Scientist: The target is the lysine N-acyltransferase MbtK from Actinocatenispora: MSTARHGRALLPGGFSAPTARGVLTLRPVLVDDDLELVHDWLNRPHVARFWQQAWPRDRVRGYLTGLLTDSVSRPMLGLLAGVPVSYWEIYRAIAEPVGAAYPAEPGDLGLHVLIGEPALTGRGLGRTLLGAVRDGLFAADPACTRVVAEPDVRNTASVRAFQRAGFTRRGEIELPDKTAALLVAERAGGPAGTSVPERSATGAPPAGAAGEGSAA

The starting minibinder is: MTKRERRRKVIALVAGTEEHAEIMRQLAELREQGGNAGSMSAEEVAETHEKIVALVQELLALQRRYDAKL

Folding the sequences together gives this model.
Amino acid sequence: MSTARHGRALLPGGFSAPTARGVLTLRPVLVDDDLELVHDWLNRPHVARFWQQAWPRDRVRGYLTGLLTDSVSRPMLGLLAGVPVSYWEIYRAIAEPVGAAYPAEPGDLGLHVLIGEPALTGRGLGRTLLGAVRDGLFAADPACTRVVAEPDVRNTASVRAFQRAGFTRRGEIELPDKTAALLVAERAGGPAGTSVPERSATGAPPAGAAGEGSAA
Amino acid sequence: MTKRERRRKVIALVAGTEEHAEIMRQLAELREQGGNAGSMSAEEVAETHEKIVALVQELLALQRRYDAKL
Repeated sequence: MSTARHGRALLPGGFSAPTARGVLTLRPVLVDDDLELVHDWLNRPHVARFWQQAWPRDRVRGYLTGLLTDSVSRPMLGLLAGVPVSYWEIYRAIAEPVGAAYPAEPGDLGLHVLIGEPALTGRGLGRTLLGAVRDGLFAADPACTRVVAEPDVRNTASVRAFQRAGFTRRGEIELPDKTAALLVAERAGGPAGTSVPERSATGAPPAGAAGEGSAA
Repeated sequence: MTKRERRRKVIALVAGTEEHAEIMRQLAELREQGGNAGSMSAEEVAETHEKIVALVQELLALQRRYDAKL
């Protein structure tokens, strides 16, 4: 069969890309190596507020192990110049509740992100990481023409970071676990040009993902 | 109570119900089929997506019923 199989693992090896702040590497989580760090980040107040995964270590281990074996998402660690700075979940939007809240296409990828160190927030790192990951996803998956995010509307820092990274806020959407800002980035150079009605053609209400973590 | 506070209260109330648990179980099964099947055609993926949409709509409707009681 020459058609793409939609059940294949996302980003099996991840990718690296240059940024103004060093080389970004996005790679799959290695549970034994990364657990201590991811557990610590998930339990930090600025992350836990929206991720709501401030769990004991063993529960975080079970969660990450489950995502690597049984989930439609791909848990990934983001490193900048070799230093871990972020945790990501990349997912196929049509396989998640967000895909029910807007006219999702099979190639749409979604993302959740947290920046683990509070001192790194509010300094443009989120914008840099989001831009690099967006471009890396488009390069790694030619079938993907849109990357989406669903930050909790209460997470205004995350919503702003996405917008500064070139995501368009398409409205608010109601998800089973939150009211979210729907943020969309489209692959540059689309065949139809730029004559679509501006602003009046916004999609579903916005969804929430934190620039520091996914919405809880 | 603000609209968003009310929304969060409704979400929490519904999360404790047996109907919510059953919907979540079905969503988990569909996610497993959609993500790990490996052999699904484009048509089968679309059918799975339609089922996910229906279950999410059921869950939102359940939440609206609880909201009406507040």

All structures and binding effects here come from computation, not measurement.

Does the mutant with R7Q and I52R bind better than the start?

Colleague: No, predicted binding falls sharply. In the start, binder Arg7 forms a salt bridge with target Glu174 and a hydrogen bond to the Leu175 backbone, while binder Ile52 rests on target Ala95. The mutant cannot be placed reliably, and either swap could be responsible. The start remains our template.

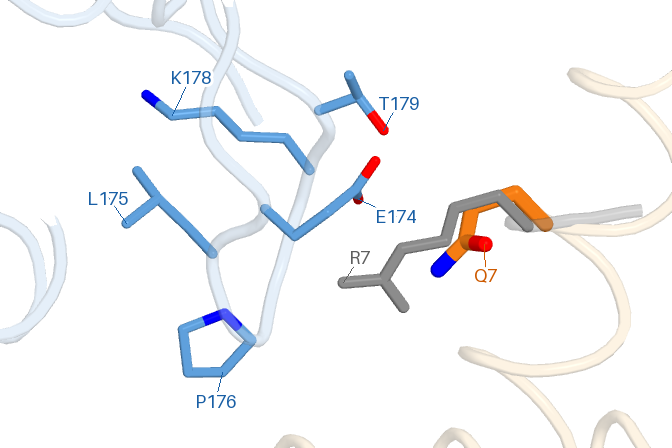
R7Q is shown with the old side chain in gray, the new in orange, and target residues including Glu174 and Leu175 in blue. Each close-up shows one of several predicted models, with close polar atoms joined by dashes; the discussion ignores those that don't recur across predictions.

Scientist: Would you estimate that I11L with R31Q strengthens, weakens or preserves binding?

Colleague: Weakens it greatly, by this estimate. Binder Ile11 normally touches target Asp177, and binder Arg31 lies against target Val72 while pairing with Glu96. Neutral glutamine cannot keep that charge pair, which may matter, but no dependable arrangement emerges and the swaps are not separated.

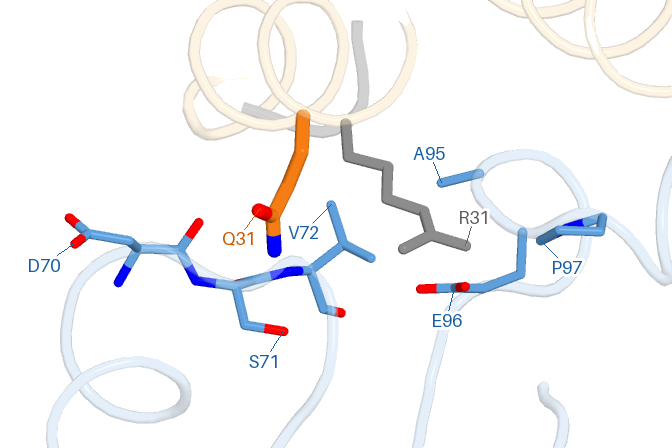
R31Q is shown near target Asp70, Val72 and Glu96.

Scientist: Predict the consequence of R8Q and G38D for target engagement.

Colleague: Probably stronger engagement. Binder Arg8, on helix 1, sits beside another positive charge, target Arg154. Glutamine keeps the contact and presumably removes the repulsion. In the binder's loop, Asp38 brings a negative charge within grazing distance of target Arg5 and Arg8. Either could help, and both enter the template.

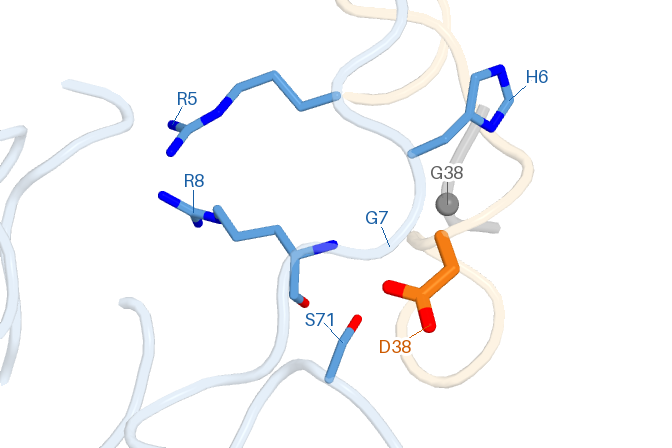
G38D is shown beside target Arg5, His6, Gly7 and Arg8.

Scientist: Compared with that template, does H49R with I52L improve binding?

Colleague: No, modelled binding declines steeply. On helix 3, binder His49 nestles against target Ile94 and Gly99, hydrogen bonding to the Ile94 backbone. The longer arginine instead bonds to the target backbone at Gly99 and Tyr102 and touches Pro103. Binder Leu52 trades target Ala95 for Glu96, Gly99 and Ala100. The whole binder moves, suggesting that the original pair fits this surface better.

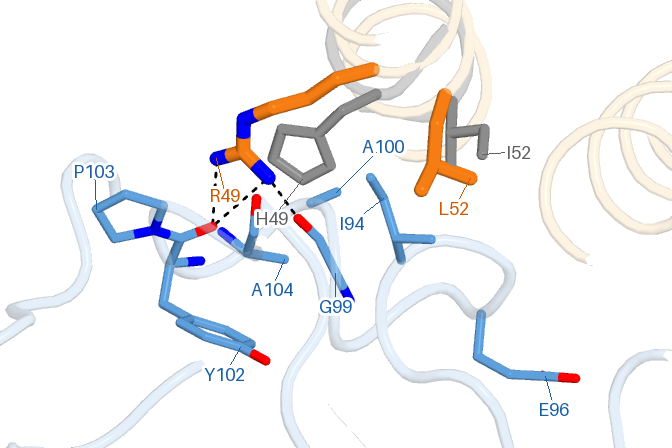
H49R and I52L are shown with target Ile94, Glu96, Gly99 and Tyr102.

Scientist: What is your best estimate for R7H with A37S?

Colleague: Much weaker binding, by this estimate, with no trustworthy placement. Binder Ala37 is a loop residue without a lasting target contact, so suspicion falls on losing binder Arg7. Histidine is shorter and mostly uncharged, probably a poor partner for target Glu174.

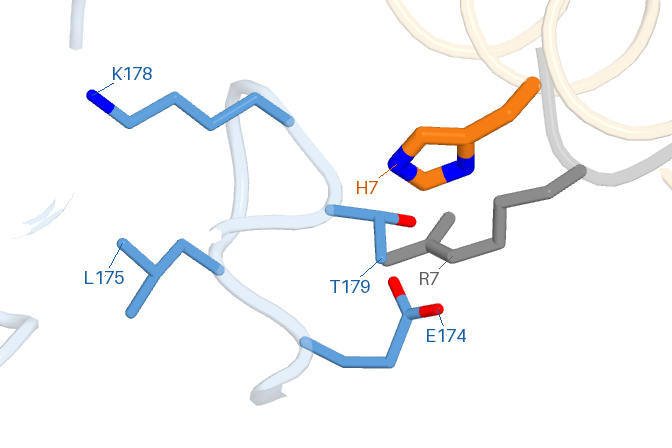
R7H is shown with target Glu174, Leu175, Lys178 and Thr179.

Scientist: What do you predict for engagement with R7N alone?

Colleague: Probably far weaker engagement. Binder Asn7 keeps neither the salt bridge to target Glu174 nor the bond to the Leu175 backbone, and the binder changes position. This swap isolates position 7. Arginine's reach and charge seem necessary there, which also fits the glutamine and histidine mutants.

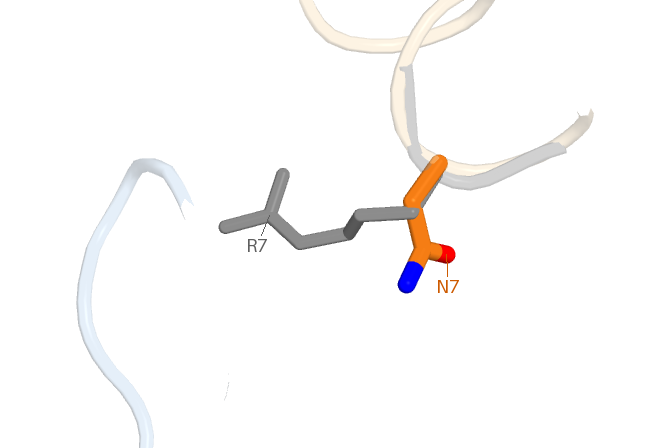
R7N is shown with no target residue near enough to draw.

Scientist: Does R4Q bind better than the template?

Colleague: Yes, predicted binding improves. Binder Arg4 touches target Val153 and forms a salt bridge with Glu172, whereas Gln4 leans on target Arg154. The contacts alone don't explain why giving up a salt bridge helps, though less positive charge near Arg154 is a plausible reason. R4Q joins the template.

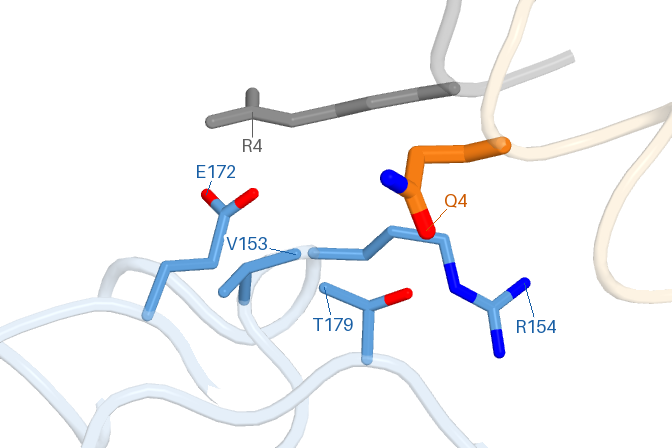
R4Q is shown with target Val153, Arg154 and Glu172.

Scientist: Does R31F strengthen, weaken or preserve binding?

Colleague: Weakens it severely, by this estimate. In this template, Arg31 on helix 2 bridges to both target Asp70 and Glu96, hydrogen bonds to Ser73 and lies against Val72. Phenylalanine offers bulk but none of that polar chemistry, probably why the mutant finds no convincing position.

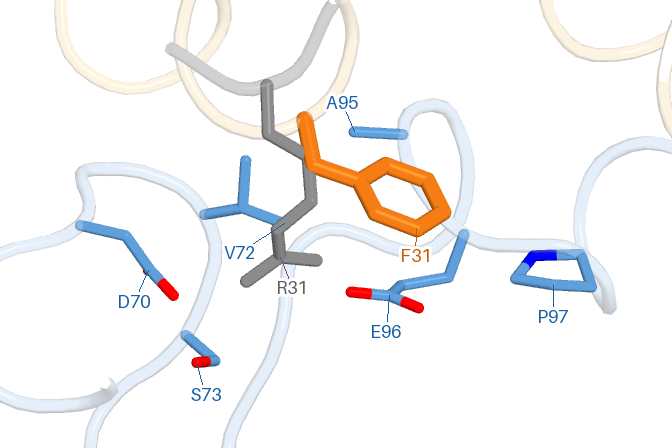
R31F is shown among target Asp70, Val72, Ser73 and Glu96.

Scientist: Predict how Q4L with Q63R affects engagement.

Colleague: Probably much weaker engagement. Binder Leu4 touches target Val153 as well as Arg154. Binder Gln63 hydrogen bonds to the target's Pro176 backbone, and arginine adds a bond to the Leu175 backbone and a salt bridge with Glu174. Those are the partners of binder Arg7, which loses its Leu175 bond as the binder shifts. New contacts from binder Ile11 and Met24 apparently don't compensate.

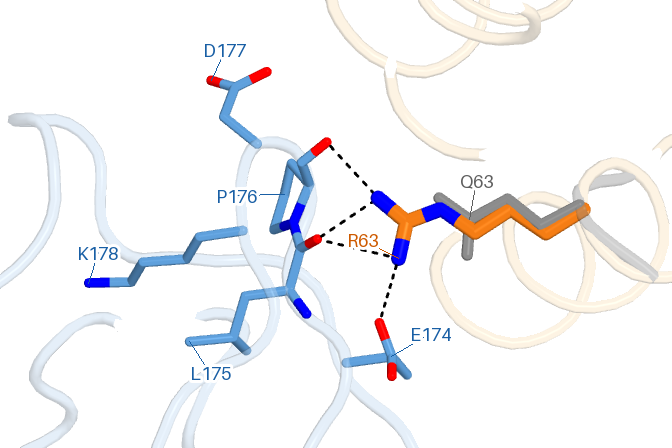
Q63R is shown with target Glu174, Leu175 and Pro176.

Scientist: Does Q63R by itself improve on the template?

Colleague: No, computed binding drops heavily, so this swap is harmful even without Q4L. Binder Arg63 again engages target Glu174 and Leu175, and the binder moves. Binder Arg7 gains target Glu172 and Thr179 but loses its Leu175 bond. I infer that the two arginines compete for one site, so extra salt bridges need not mean a better fit.

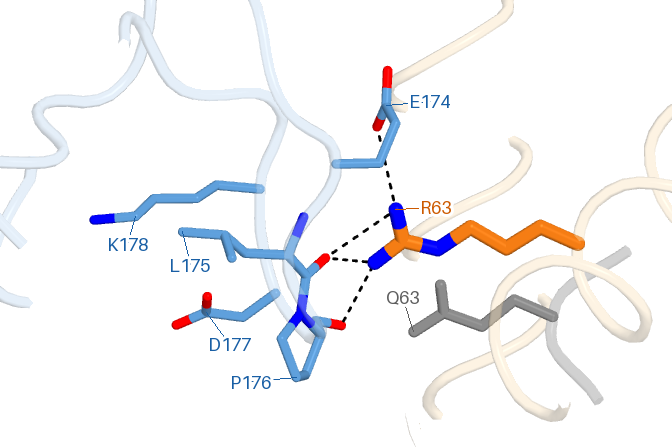
Q63R is shown along the target stretch from Glu174 to Lys178.

Scientist: How would you estimate the effect of Q4M with L60P?

Colleague: Binding weakens greatly, by this estimate, and the mutant has no reliable placement. In the template, Gln4 meets target Arg154 and binder Leu60 meets target Glu174. Proline lacks the backbone hydrogen that a helix needs and may distort helix 3, although methionine's share is unknown.

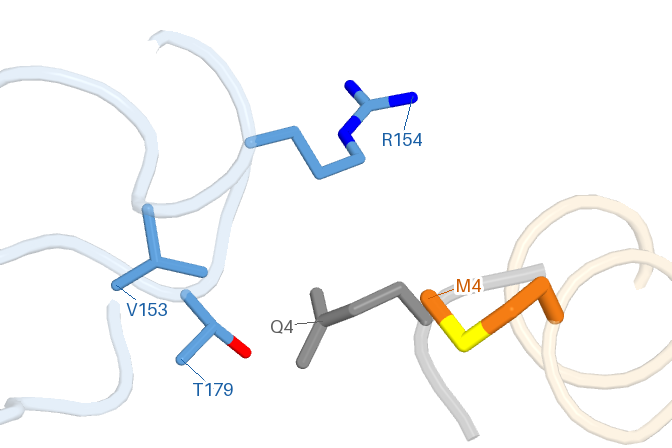
Q4M is shown near target Val153, Arg154 and Thr179.

Scientist: What happens to engagement with R31K and I52F?

Colleague: Probably weaker engagement. Binder Lys31 keeps the salt bridges to target Asp70 and Glu96 but gives up Val72 and Ser73. Binder Phe52 spreads beyond target Ala95 onto Glu96 and Pro97. The binder shifts, its His49 gaining a bond to the target's Gly99 backbone and its Gln8 leaving target Arg154. The ring may be too bulky here, but its effect isn't isolated.

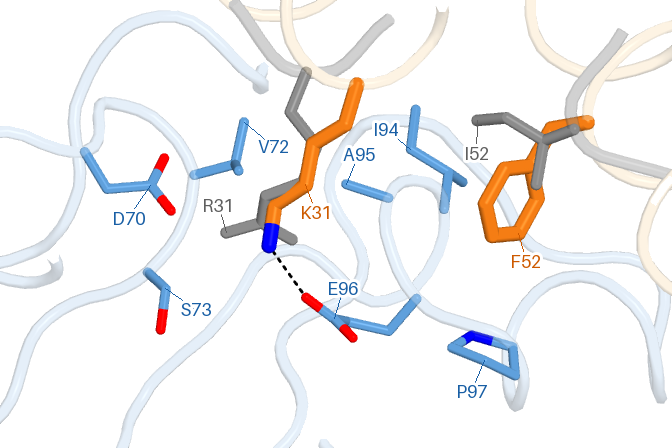
R31K and I52F are shown with target Asp70, Ala95, Glu96 and Pro97.

Scientist: Is binding improved when R31K comes with N36D?

Colleague: No, predicted binding is on a par, and the template stays. Binder Lys31 holds target Val72 and Glu96 but not Asp70 or Ser73, and binder Arg7 loses its salt bridge to target Glu174. Binder Asp36 only brushes target Ser71, as asparagine does, plus Arg5. Lysine thus seems tolerable, unless Asp36 masks a cost, which points toward Phe52 in the previous mutant.

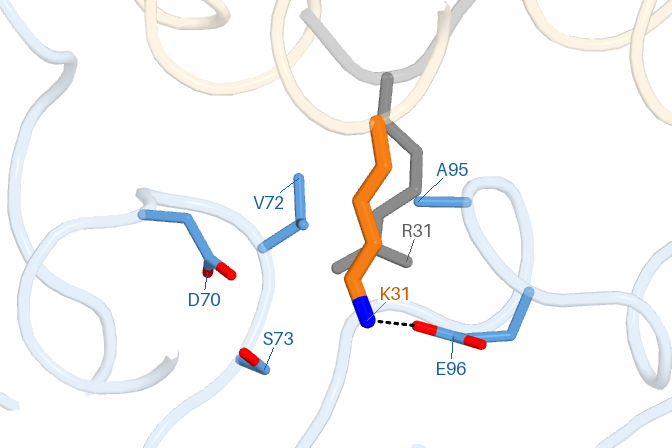
R31K is shown with target Asp70, Val72, Ser73 and Glu96.

Scientist: Would E32Y with G34L strengthen, weaken or preserve binding?

Colleague: Strengthens it, by this estimate. Neither original helix 2 residue touches the target consistently. Binder Tyr32 now lies against target His6 and hydrogen bonds to it, including through the backbone. Binder Leu34 supplies a nonpolar side chain against target Ile94 and Ala95, and binder Ile11 gains target Pro176. The broader interface probably explains the gain, though I can't divide the credit. Both swaps enter the template.

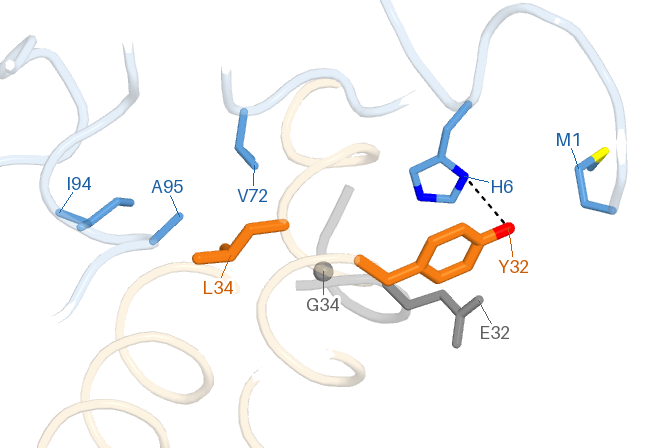
E32Y and G34L are shown with target His6, Ile94 and Ala95.

Scientist: Predict the consequence of N36T with Q57L.

Colleague: Probably far weaker engagement. In this template, Asn36 also touches and hydrogen bonds to target His6, whereas threonine merely skims target Arg59. Binder position 57 has no stable contact with either side chain. The binder moves, and its Gln4 leaves target Arg154. Losing the His6 bond is a likely cause, but an indirect effect of Leu57 remains possible.

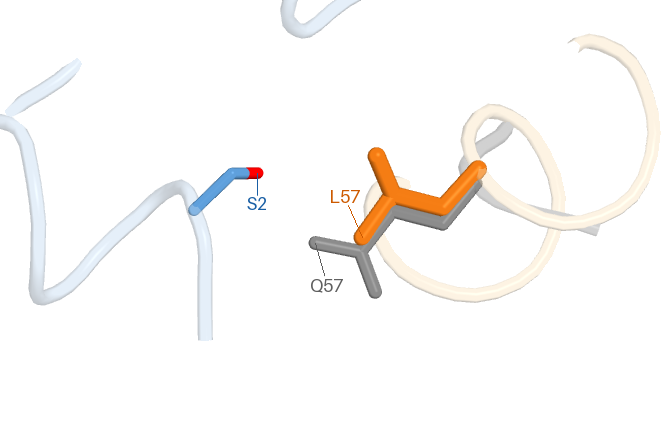
Q57L is shown with target Ser2.

Scientist: Which design is best overall?

Colleague: The one carrying R4Q, R8Q, E32Y, G34L and G38D. It is predicted to bind far better than the start, with a confidently modelled interface in which binder Asp38 forms a salt bridge with target Arg8.

Its sequence is: MTKQERRQKVIALVAGTEEHAEIMRQLAELRYQLGNADSMSAEEVAETHEKIVALVQELLALQRRYDAKL

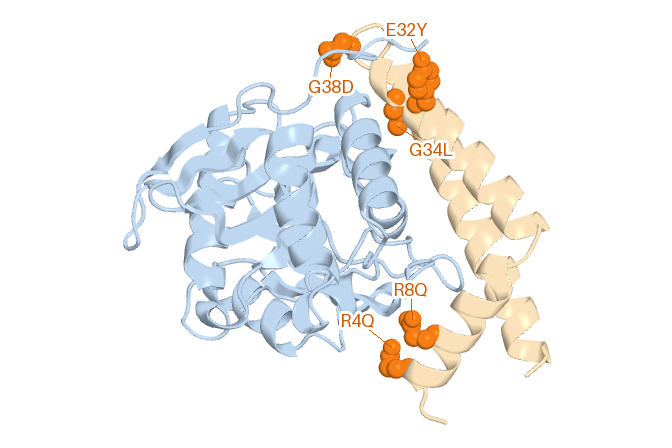
The final complex is shown with the target in pale blue, the binder in pale orange and side chains that differ from the start as orange spheres.

Scientist: So what does this target want from a binder?

Colleague: The predictions favor long, positive side chains at two acidic sites: binder Arg7 for target Glu174 and the Leu175 backbone, and binder Arg31, or possibly lysine, for target Asp70 and Glu96. Near target Arg154, they prefer neutral glutamine at binder positions 4 and 8. The target's His6 and Arg8 appear well served by binder Tyr32, Asn36 and Asp38.

They also favor moderately sized nonpolar side chains. Binder Leu34, Ile52, Val53 and Val56 cover the target stretch from Ile94 to Ala100, while binder Ile11, Val56, Leu59 and Leu60 surround target Pro176. Binder His49 and Gln63 add hydrogen bonds to the target backbone.

The clearest things to avoid are a short, neutral residue at binder position 7, phenylalanine at 31 and arginine at 63. Paired swaps also caution, less decisively, against proline at 60, threonine at 36 and replacing His49 or Ile52.